The target is an ATPase from Hungatella.

Target sequence: MNCSALYFLYWPYYMENIVYMELLRRGYQVTVGKSGEREVDFIGARQKEKLYIQVFYLLASADTISRKFGVYDLIRDNYPKYVVSMDEFDFGRNGIKHKNIREFL

Starting minibinder: MSEEEKKLLQYLGMRAMLKIMLVIKSEKLRKKVFNKFFEKYKDNPEEMFKQHIKFAKIVKDMTDEEIEKFVDENL

Modelled complex:
């Protein structure tokens, strides 16, 4: 097995699973959302609350930022929308909040 | 071990690896540490998650330089 690729293959999966399990711990019903042409990683719902979460390791390029934030262009409700990553810089834009995963957990 | 216990171990192990990744500041070191765990434990994921938990406790107050030395010597 090529061990140099393991980090890029599995660490994003760890981050996604951690966010999923934490949402469950907080009492959300969690589904993988689909909206329009793009898939949101997670939709959390409980009682009268709903939120959307995109998870990514690092927002290192304009293309990555465009993809992760752009999913929300077709979701026109006013429920909170997040992009969660390991970046320390705040990439929040267009009413979409960015959080370091430490701050989100 | 029950399925519920396996799921809990997986969650705690993944949370522990996140703690390790958050302590480490260098992306290069994050890659090195993560890959070394998978190289050593790829055929035994339950042991890997237990080792994540142990390692997170060991490194929580270390610098990147201290973590790299510890990894080179022990992992």
């Amino acid at each position: 097995m090529n061990c140099s690729a393991l980090y890029f293959l599995y660490w994003p999966y760890y981050m996604e699973n951690i966010v999923y399990m934490e949402l469950l711990r907080r009492g959300y019903q969690v589904t993988v959302g689909k909206s329009g042409e793009r898939e949101v990683d997670f939709i959390g719902a409980r009682q009268k609350e709903k939120l959307y979460i995109q998870v990514f390791y690092l927002l290192a390029s304009a293309d990555t930022i465009s993809r992760k934030f752009g999913v929300y262009d077709l979701i026109r409700d006013n429920y909170p929308k997040y992009v969660v990553s390991m970046d320390e810089f705040d990439f929040g834009r267009n009413g979409i909040k960015h959080k370091n995963i430490r701050e989100f957990l | 071990m029950s399925e519920e216990e396996k799921k809990l171990l997986q969650y705690l192990g993944m949370r522990a690896m996140l703690k390790i990744m958050l302590v480490i500041k260098s992306e290069k070191l994050r890659k090195k540490v993560f890959n070394k765990f998978f190289e050593k434990y790829k055929d035994n994921p339950e042991e890997m998650f237990k080792q994540h938990i142990k390692f997170a406790k060991i490194v929580k107050d270390m610098t990147d330089e201290e973590i790299e030395k510890f990894v080179d010597e022990n992992l």

All structures and binding outcomes here were computed, not measured, and may be mistaken.

## Mutant 1: position 27

When tyrosine in place of the binder's Glu27 was modeled, the complex was greatly destabilized relative to the starting design, which remained the running best. The glutamate, on helix 2, had rested against the target's Tyr57. A bulky ring may be hard to accommodate there, but the mutant could not be placed reliably on the target, so its contacts were unknown.

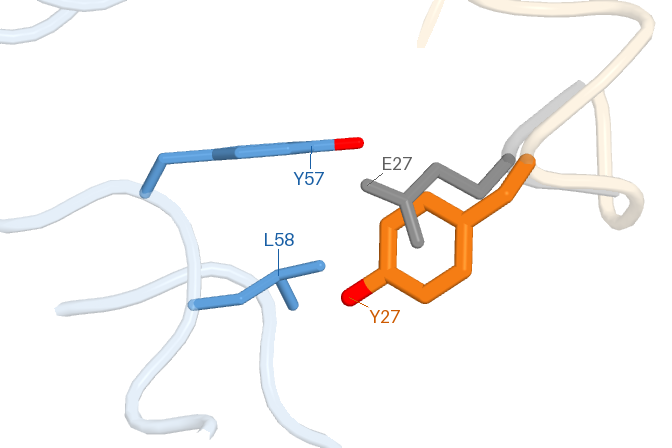
Tyrosine (orange) in place of Glu27 (gray), with the mutant laid onto the earlier design's pose and the target's Tyr57 and Leu58 in blue. These views use one predicted model apiece and draw its polar contacts as dashes; the discussion ignores those that don't recur across predictions.

## Mutant 2: positions 31 and 34

The mutant with serine in place of Lys31 and leucine in place of Phe34 was set against the running best, and its predicted binding was far inferior. On helix 2, Lys31 had lain against the target's Tyr7 and Phe8, and Phe34 among its Tyr7, Tyr10, Trp11 and Tyr14. No dependable binding mode emerged. Smaller side chains probably covered this aromatic surface less well, though neither change could be blamed individually.

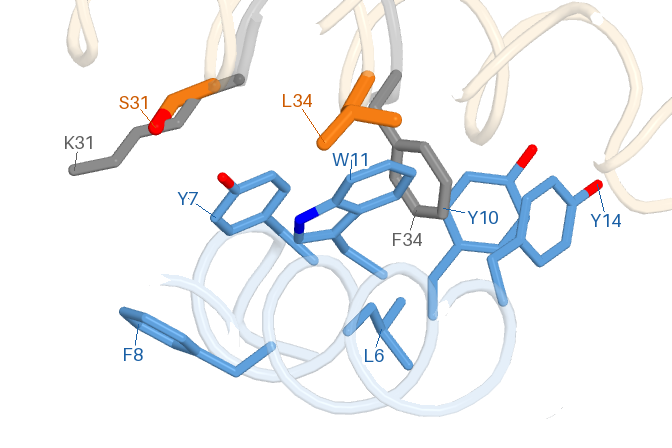
Serine in place of Lys31 and leucine in place of Phe34, with target residues including Tyr7, Phe8 and Trp11.

## Mutant 3: position 22

With phenylalanine in place of Leu22, the complex was predicted to be much looser than with the running best. This helix 1 leucine had fitted against the target's Met86 and Arg102. The mutant's placement was uncertain; perhaps the site could not take a larger, flat side chain, even a hydrophobic one.

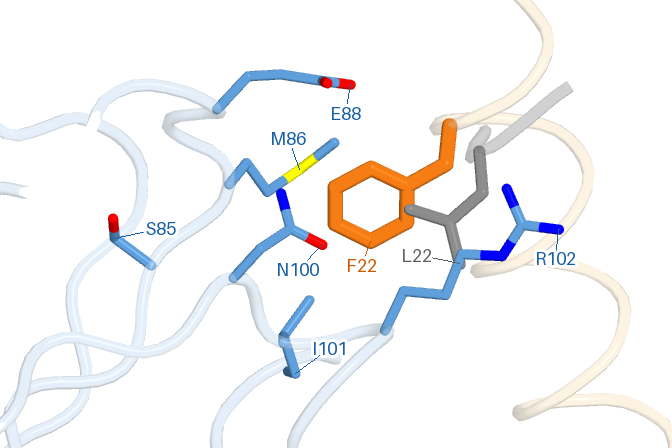
Phenylalanine in place of Leu22, near the target's Met86, Ile101 and Arg102.

## Mutant 4: positions 11 and 52

Tryptophan in place of Tyr11, together with tyrosine in place of His52, was predicted to render the binder far less potent at binding than the running best. Tyr11, on helix 1, had touched the target's Met21 and hydrogen-bonded to its Glu22, while His52, on helix 3, had hydrogen-bonded to the target's Tyr14. Either larger ring could have upset that geometry, but the modeled complex was too uncertain to tell.

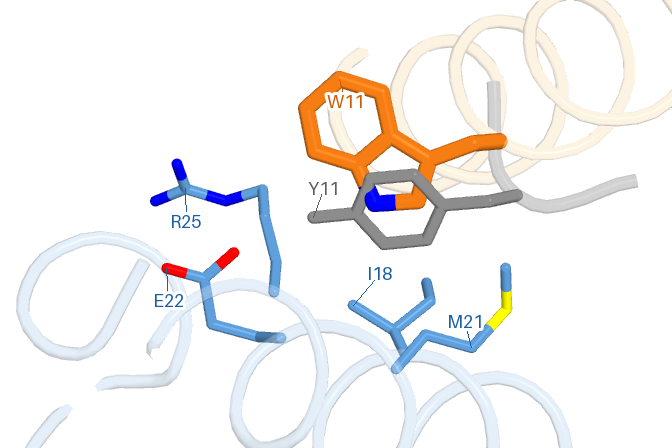
Tryptophan in place of Tyr11, with the target's Ile18, Met21, Glu22 and Arg25.

## Mutant 5: positions 27 and 48

Modeling valine in place of both Glu27 and Met48 left the complex much less stable than with the running best. Glu27 had leaned on the target's Tyr57, whereas Met48, on helix 3, had only grazed the target's Tyr14. The mutant found no clear seat, and those modest contacts did not explain so large a loss.

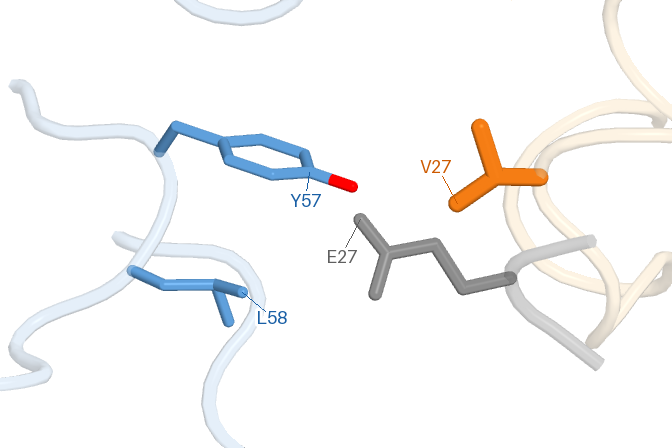
Valine in place of Glu27, beside the target's Tyr57 and Leu58.

## Mutant 6: position 34

Compared with the running best, the mutant with lysine in place of Phe34 showed far poorer computed binding. The phenyl ring had nestled among the target's Tyr7, Tyr10, Trp11 and Tyr14, and without it no convincing complex formed. Lysine presumably gave up that ring packing while bringing a charge that would be costly to bury.

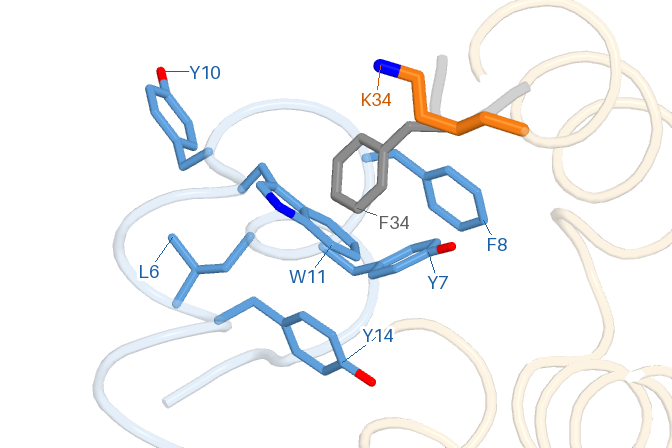
Lysine in place of Phe34, with target residues including Tyr7, Tyr10, Trp11 and Tyr14.

## Mutant 7: position 11

The binder bearing histidine in place of Tyr11 was expected to form a far looser complex than the running best. Its orientation on the target was unresolved. Histidine can hydrogen-bond, but it may have been too short to both cover the target's Met21 and reach its Glu22, as tyrosine had.

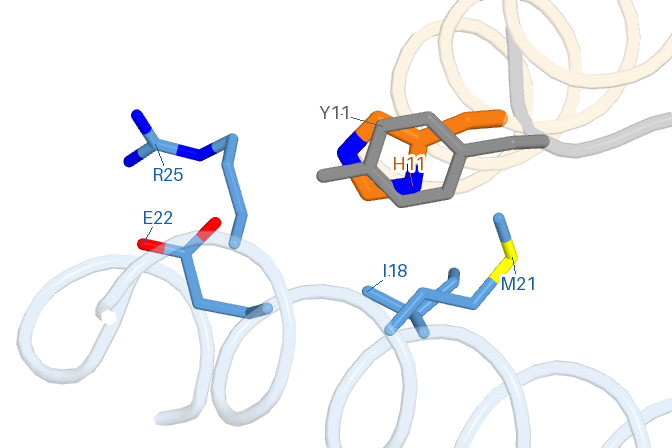
Histidine in place of Tyr11, near the target's Met21 and Glu22.

## Mutant 8: position 11

Phenylalanine in place of Tyr11 made for a much weaker predicted binder than the running best. This change kept the ring and removed only the hydroxyl. Although no trustworthy arrangement was available to inspect, the result suggested that the hydrogen bond to the target's Glu22 mattered, and that a ring beside its Met21 was not enough.

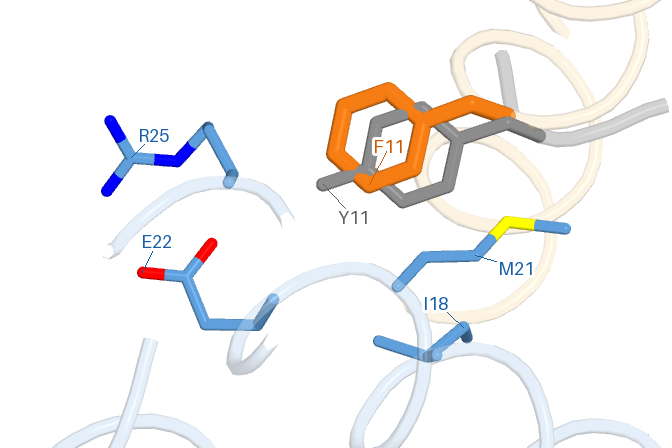
Phenylalanine in place of Tyr11, with the target's Ile18, Met21, Glu22 and Arg25.

## Mutant 9: positions 22 and 49

When histidine in place of Leu22 and tryptophan in place of Phe49 were modeled, the complex was severely destabilized relative to the running best. Leu22 had met the target's Met86 and Arg102, and Phe49, on helix 3, had brushed its Tyr14. The new contacts could not be established. A ring at position 22 may again have fitted poorly, though the two changes were not separated.

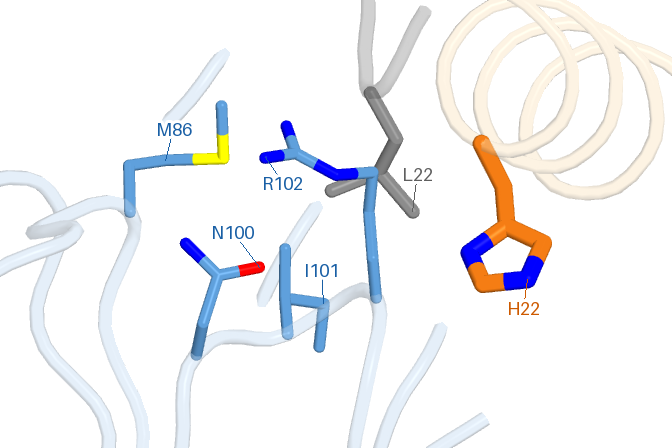
Histidine in place of Leu22, with the target's Met86, Asn100, Ile101 and Arg102.

## Mutant 10: position 17

Set against the running best, the mutant with tyrosine in place of Met17 was far inferior in predicted binding. The helix 1 methionine had lain across the target's Trp11 and Tyr14, and the mutant settled into no definite position. A flexible thioether can adapt to neighboring aromatic faces, which a broad, stiff ring probably could not do here.

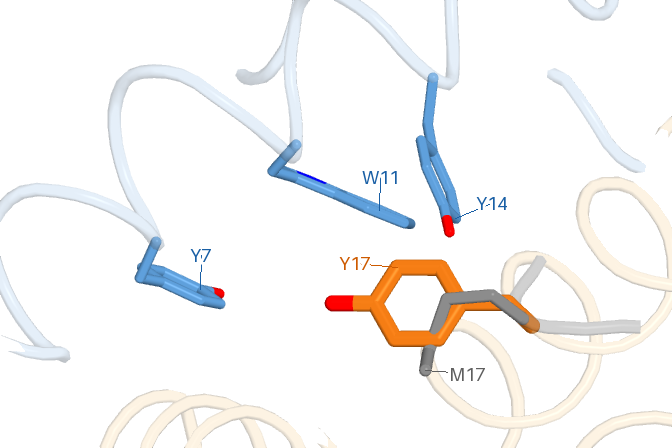
Tyrosine in place of Met17, with the target's Tyr7, Trp11 and Tyr14.

## Mutant 11: position 23

With aspartate in place of Val23, the complex was predicted to be tighter than with the running best. The valine, on helix 1, had made no lasting contact with the target. Aspartate formed a salt bridge with the target's Arg102, and the binder's neighboring Leu22 gained contact with the target's Ile101. The charge pair plausibly anchored this end of the helix. This mutant became the running best.

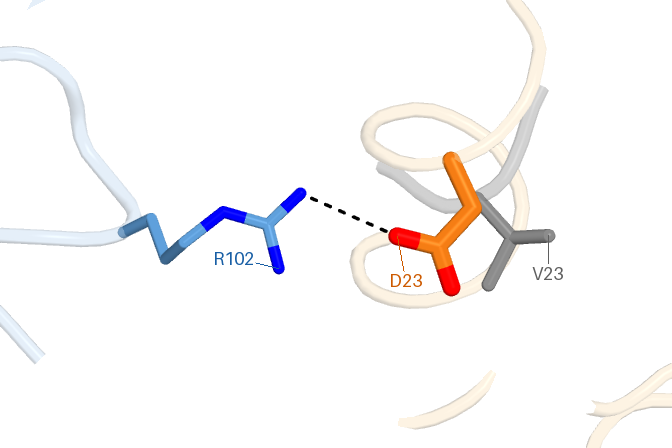
Aspartate in place of Val23, beside the target's Arg102.

## Mutant 12: position 30

Phenylalanine in place of Arg30 was predicted to weaken binding sharply relative to the new running best, and was not kept. The helix 2 arginine had stretched along the target's Tyr7 and Met86. The mutant could not be positioned with any certainty, so it was only an inference that this site preferred a long, flexible chain with a charged tip.

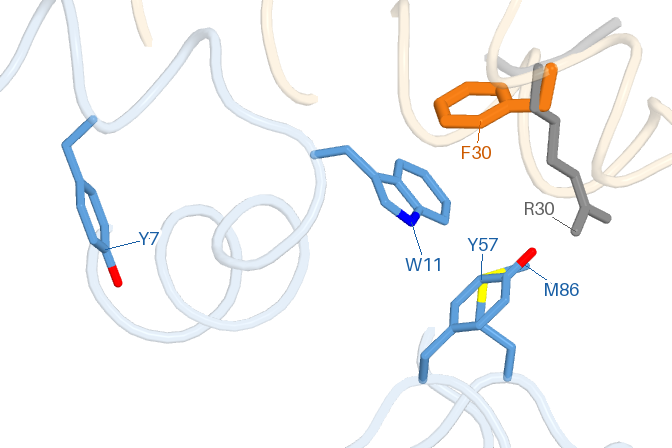
Phenylalanine in place of Arg30, with the target's Tyr7, Trp11, Tyr57 and Met86.

## Mutant 13: position 14

When glutamine in place of Met14 was modeled on the running best, the complex was stabilized. This helix 1 methionine had touched the target's Tyr13, Tyr14, Asn17 and Ile18. Glutamine let go of Tyr13, kept the others and added a hydrogen bond to Asn17. Its similar length apparently preserved most of the packing while giving the target's amide a polar partner. The change joined Asp23 in the running best.

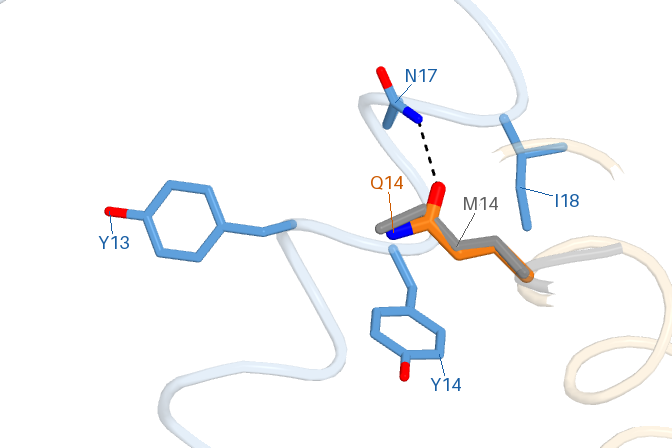
Glutamine in place of Met14, with the target's Tyr13, Tyr14, Asn17 and Ile18.

## Mutant 14: positions 30 and 52

The mutant with glutamine in place of Arg30 and phenylalanine in place of His52 fell far below the running best in computed binding. Glutamine only skimmed the target's Tyr7, Tyr57 and Met86, as arginine did in the running best. Phenylalanine stayed against the target's Tyr14 but could not supply histidine's hydrogen bond.

Helix 1 suffered too: the binder's Tyr11, Gln14 and Met17 lost their packing against the target's Arg25, Asn17 and Tyr14, respectively. Losing the hydrogen bond, the charge or both may have shifted the binder. Neither change was kept.

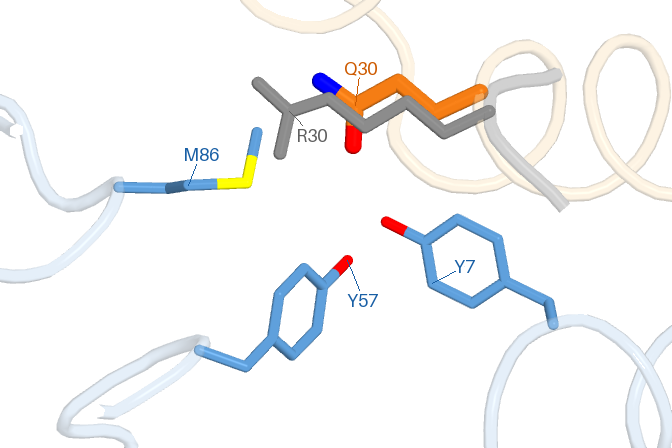
Glutamine in place of Arg30, with the target's Tyr7, Tyr57 and Met86.

## Mutant 15: position 27

The complex with isoleucine in place of Glu27 was predicted to be about as tight as with the running best, so glutamate stayed. Where glutamate had pressed against the target's Tyr57, isoleucine made only glancing contact with that residue and the adjacent Leu58. The charge thus seemed dispensable, at least in a binder already carrying Gln14 and Asp23.

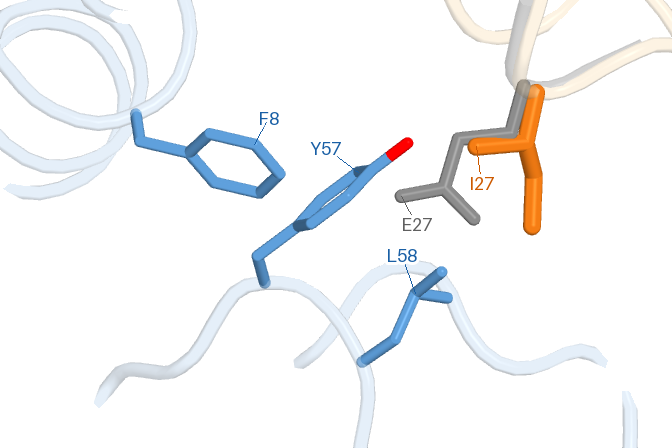
Isoleucine in place of Glu27, with the target's Phe8, Tyr57 and Leu58.

## Mutant 16: position 49

Tyrosine in place of Phe49 left predicted binding about as strong as in the running best, and was not adopted. Phenylalanine had sat against the target's Tyr14, which tyrosine scarcely reached. The added hydroxyl appeared to find no partner on the target.

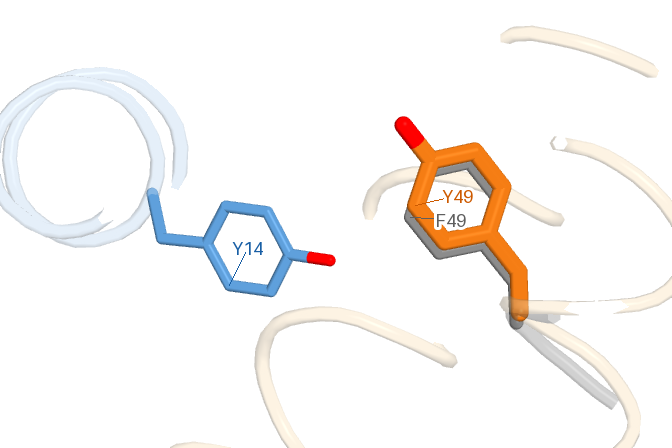
Tyrosine in place of Phe49, beside the target's Tyr14.

## Mutant 17: positions 31 and 49

When valine in place of Lys31 and tryptophan in place of Phe49 were modeled, the complex was more stable than with the running best. Valine kept lysine's contacts with the target's Tyr7 and Phe8 and also reached its Ser4, while tryptophan maintained the packing against its Tyr14. Elsewhere, the binder's Glu27 gained contact with the target's Phe8, and the binder's Arg30 gained a hydrogen bond to the target's Tyr57.

A compact nonpolar side chain may have suited the aromatic patch, or the broad indole may have covered the target's Tyr14 better. Neither change was tested alone, and both were carried forward.

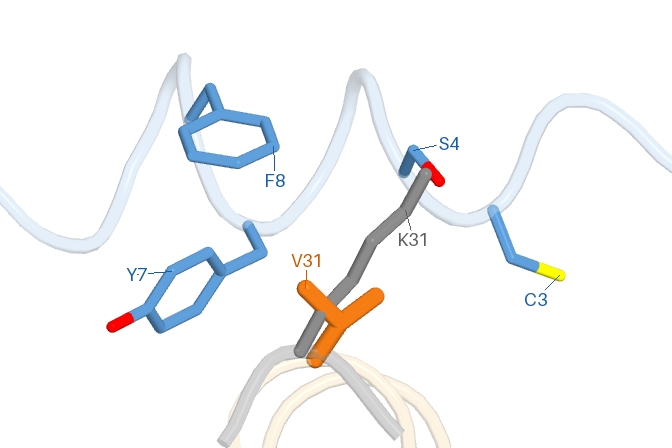
Valine in place of Lys31, with the target's Cys3, Ser4, Tyr7 and Phe8.

## What the target wants from a binder

The best design overall combined Gln14, Asp23, Val31 and Trp49, and was predicted to bind far better than the starting design.

Its sequence: MSEEEKKLLQYLGQRAMLKIMLDIKSEKLRVKVFNKFFEKYKDNPEEMWKQHIKFAKIVKDMTDEEIEKFVDENL

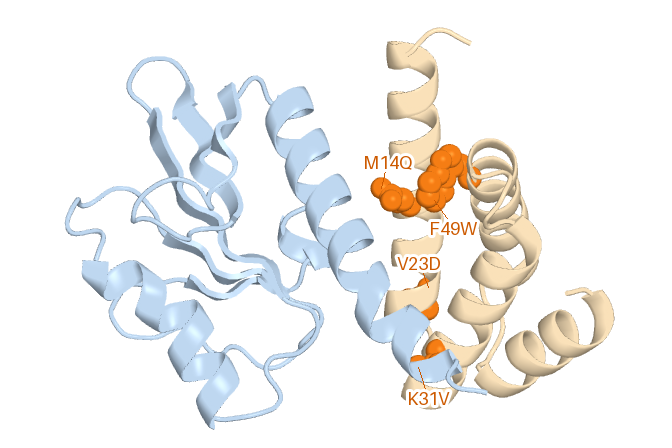
The whole final complex, with the target pale blue, the binder pale orange and the side chains that differ from the start as orange spheres.

The predictions favored a nonpolar core over the target's aromatic helical face, with the binder's Met17 and Phe34 against the target's Trp11 and Tyr14. The binder's Leu18, Met21 and Phe38 extended this packing, and its Asn35 hydrogen-bonded to the target's backbone, though these were never varied. Leucine was preferred at binder position 22, and valine at 31 with tryptophan at 49 was favored as a pair.

Around that core, the predictions favored matched polar partners: the binder's Tyr11 for the target's Glu22, Gln14 for its Asn17, and Asp23 for its Arg102. They also supported keeping the binder's Arg30 and His52, although the histidine was only ever changed alongside another residue.

They argued against new rings at binder positions 17, 22, 27 and 30, against lysine at 34, and against removing the hydroxyl at 11. Aromatic as this target surface was, the single changes that improved predicted binding both gave a polar target residue a complementary partner while largely preserving the packing around it.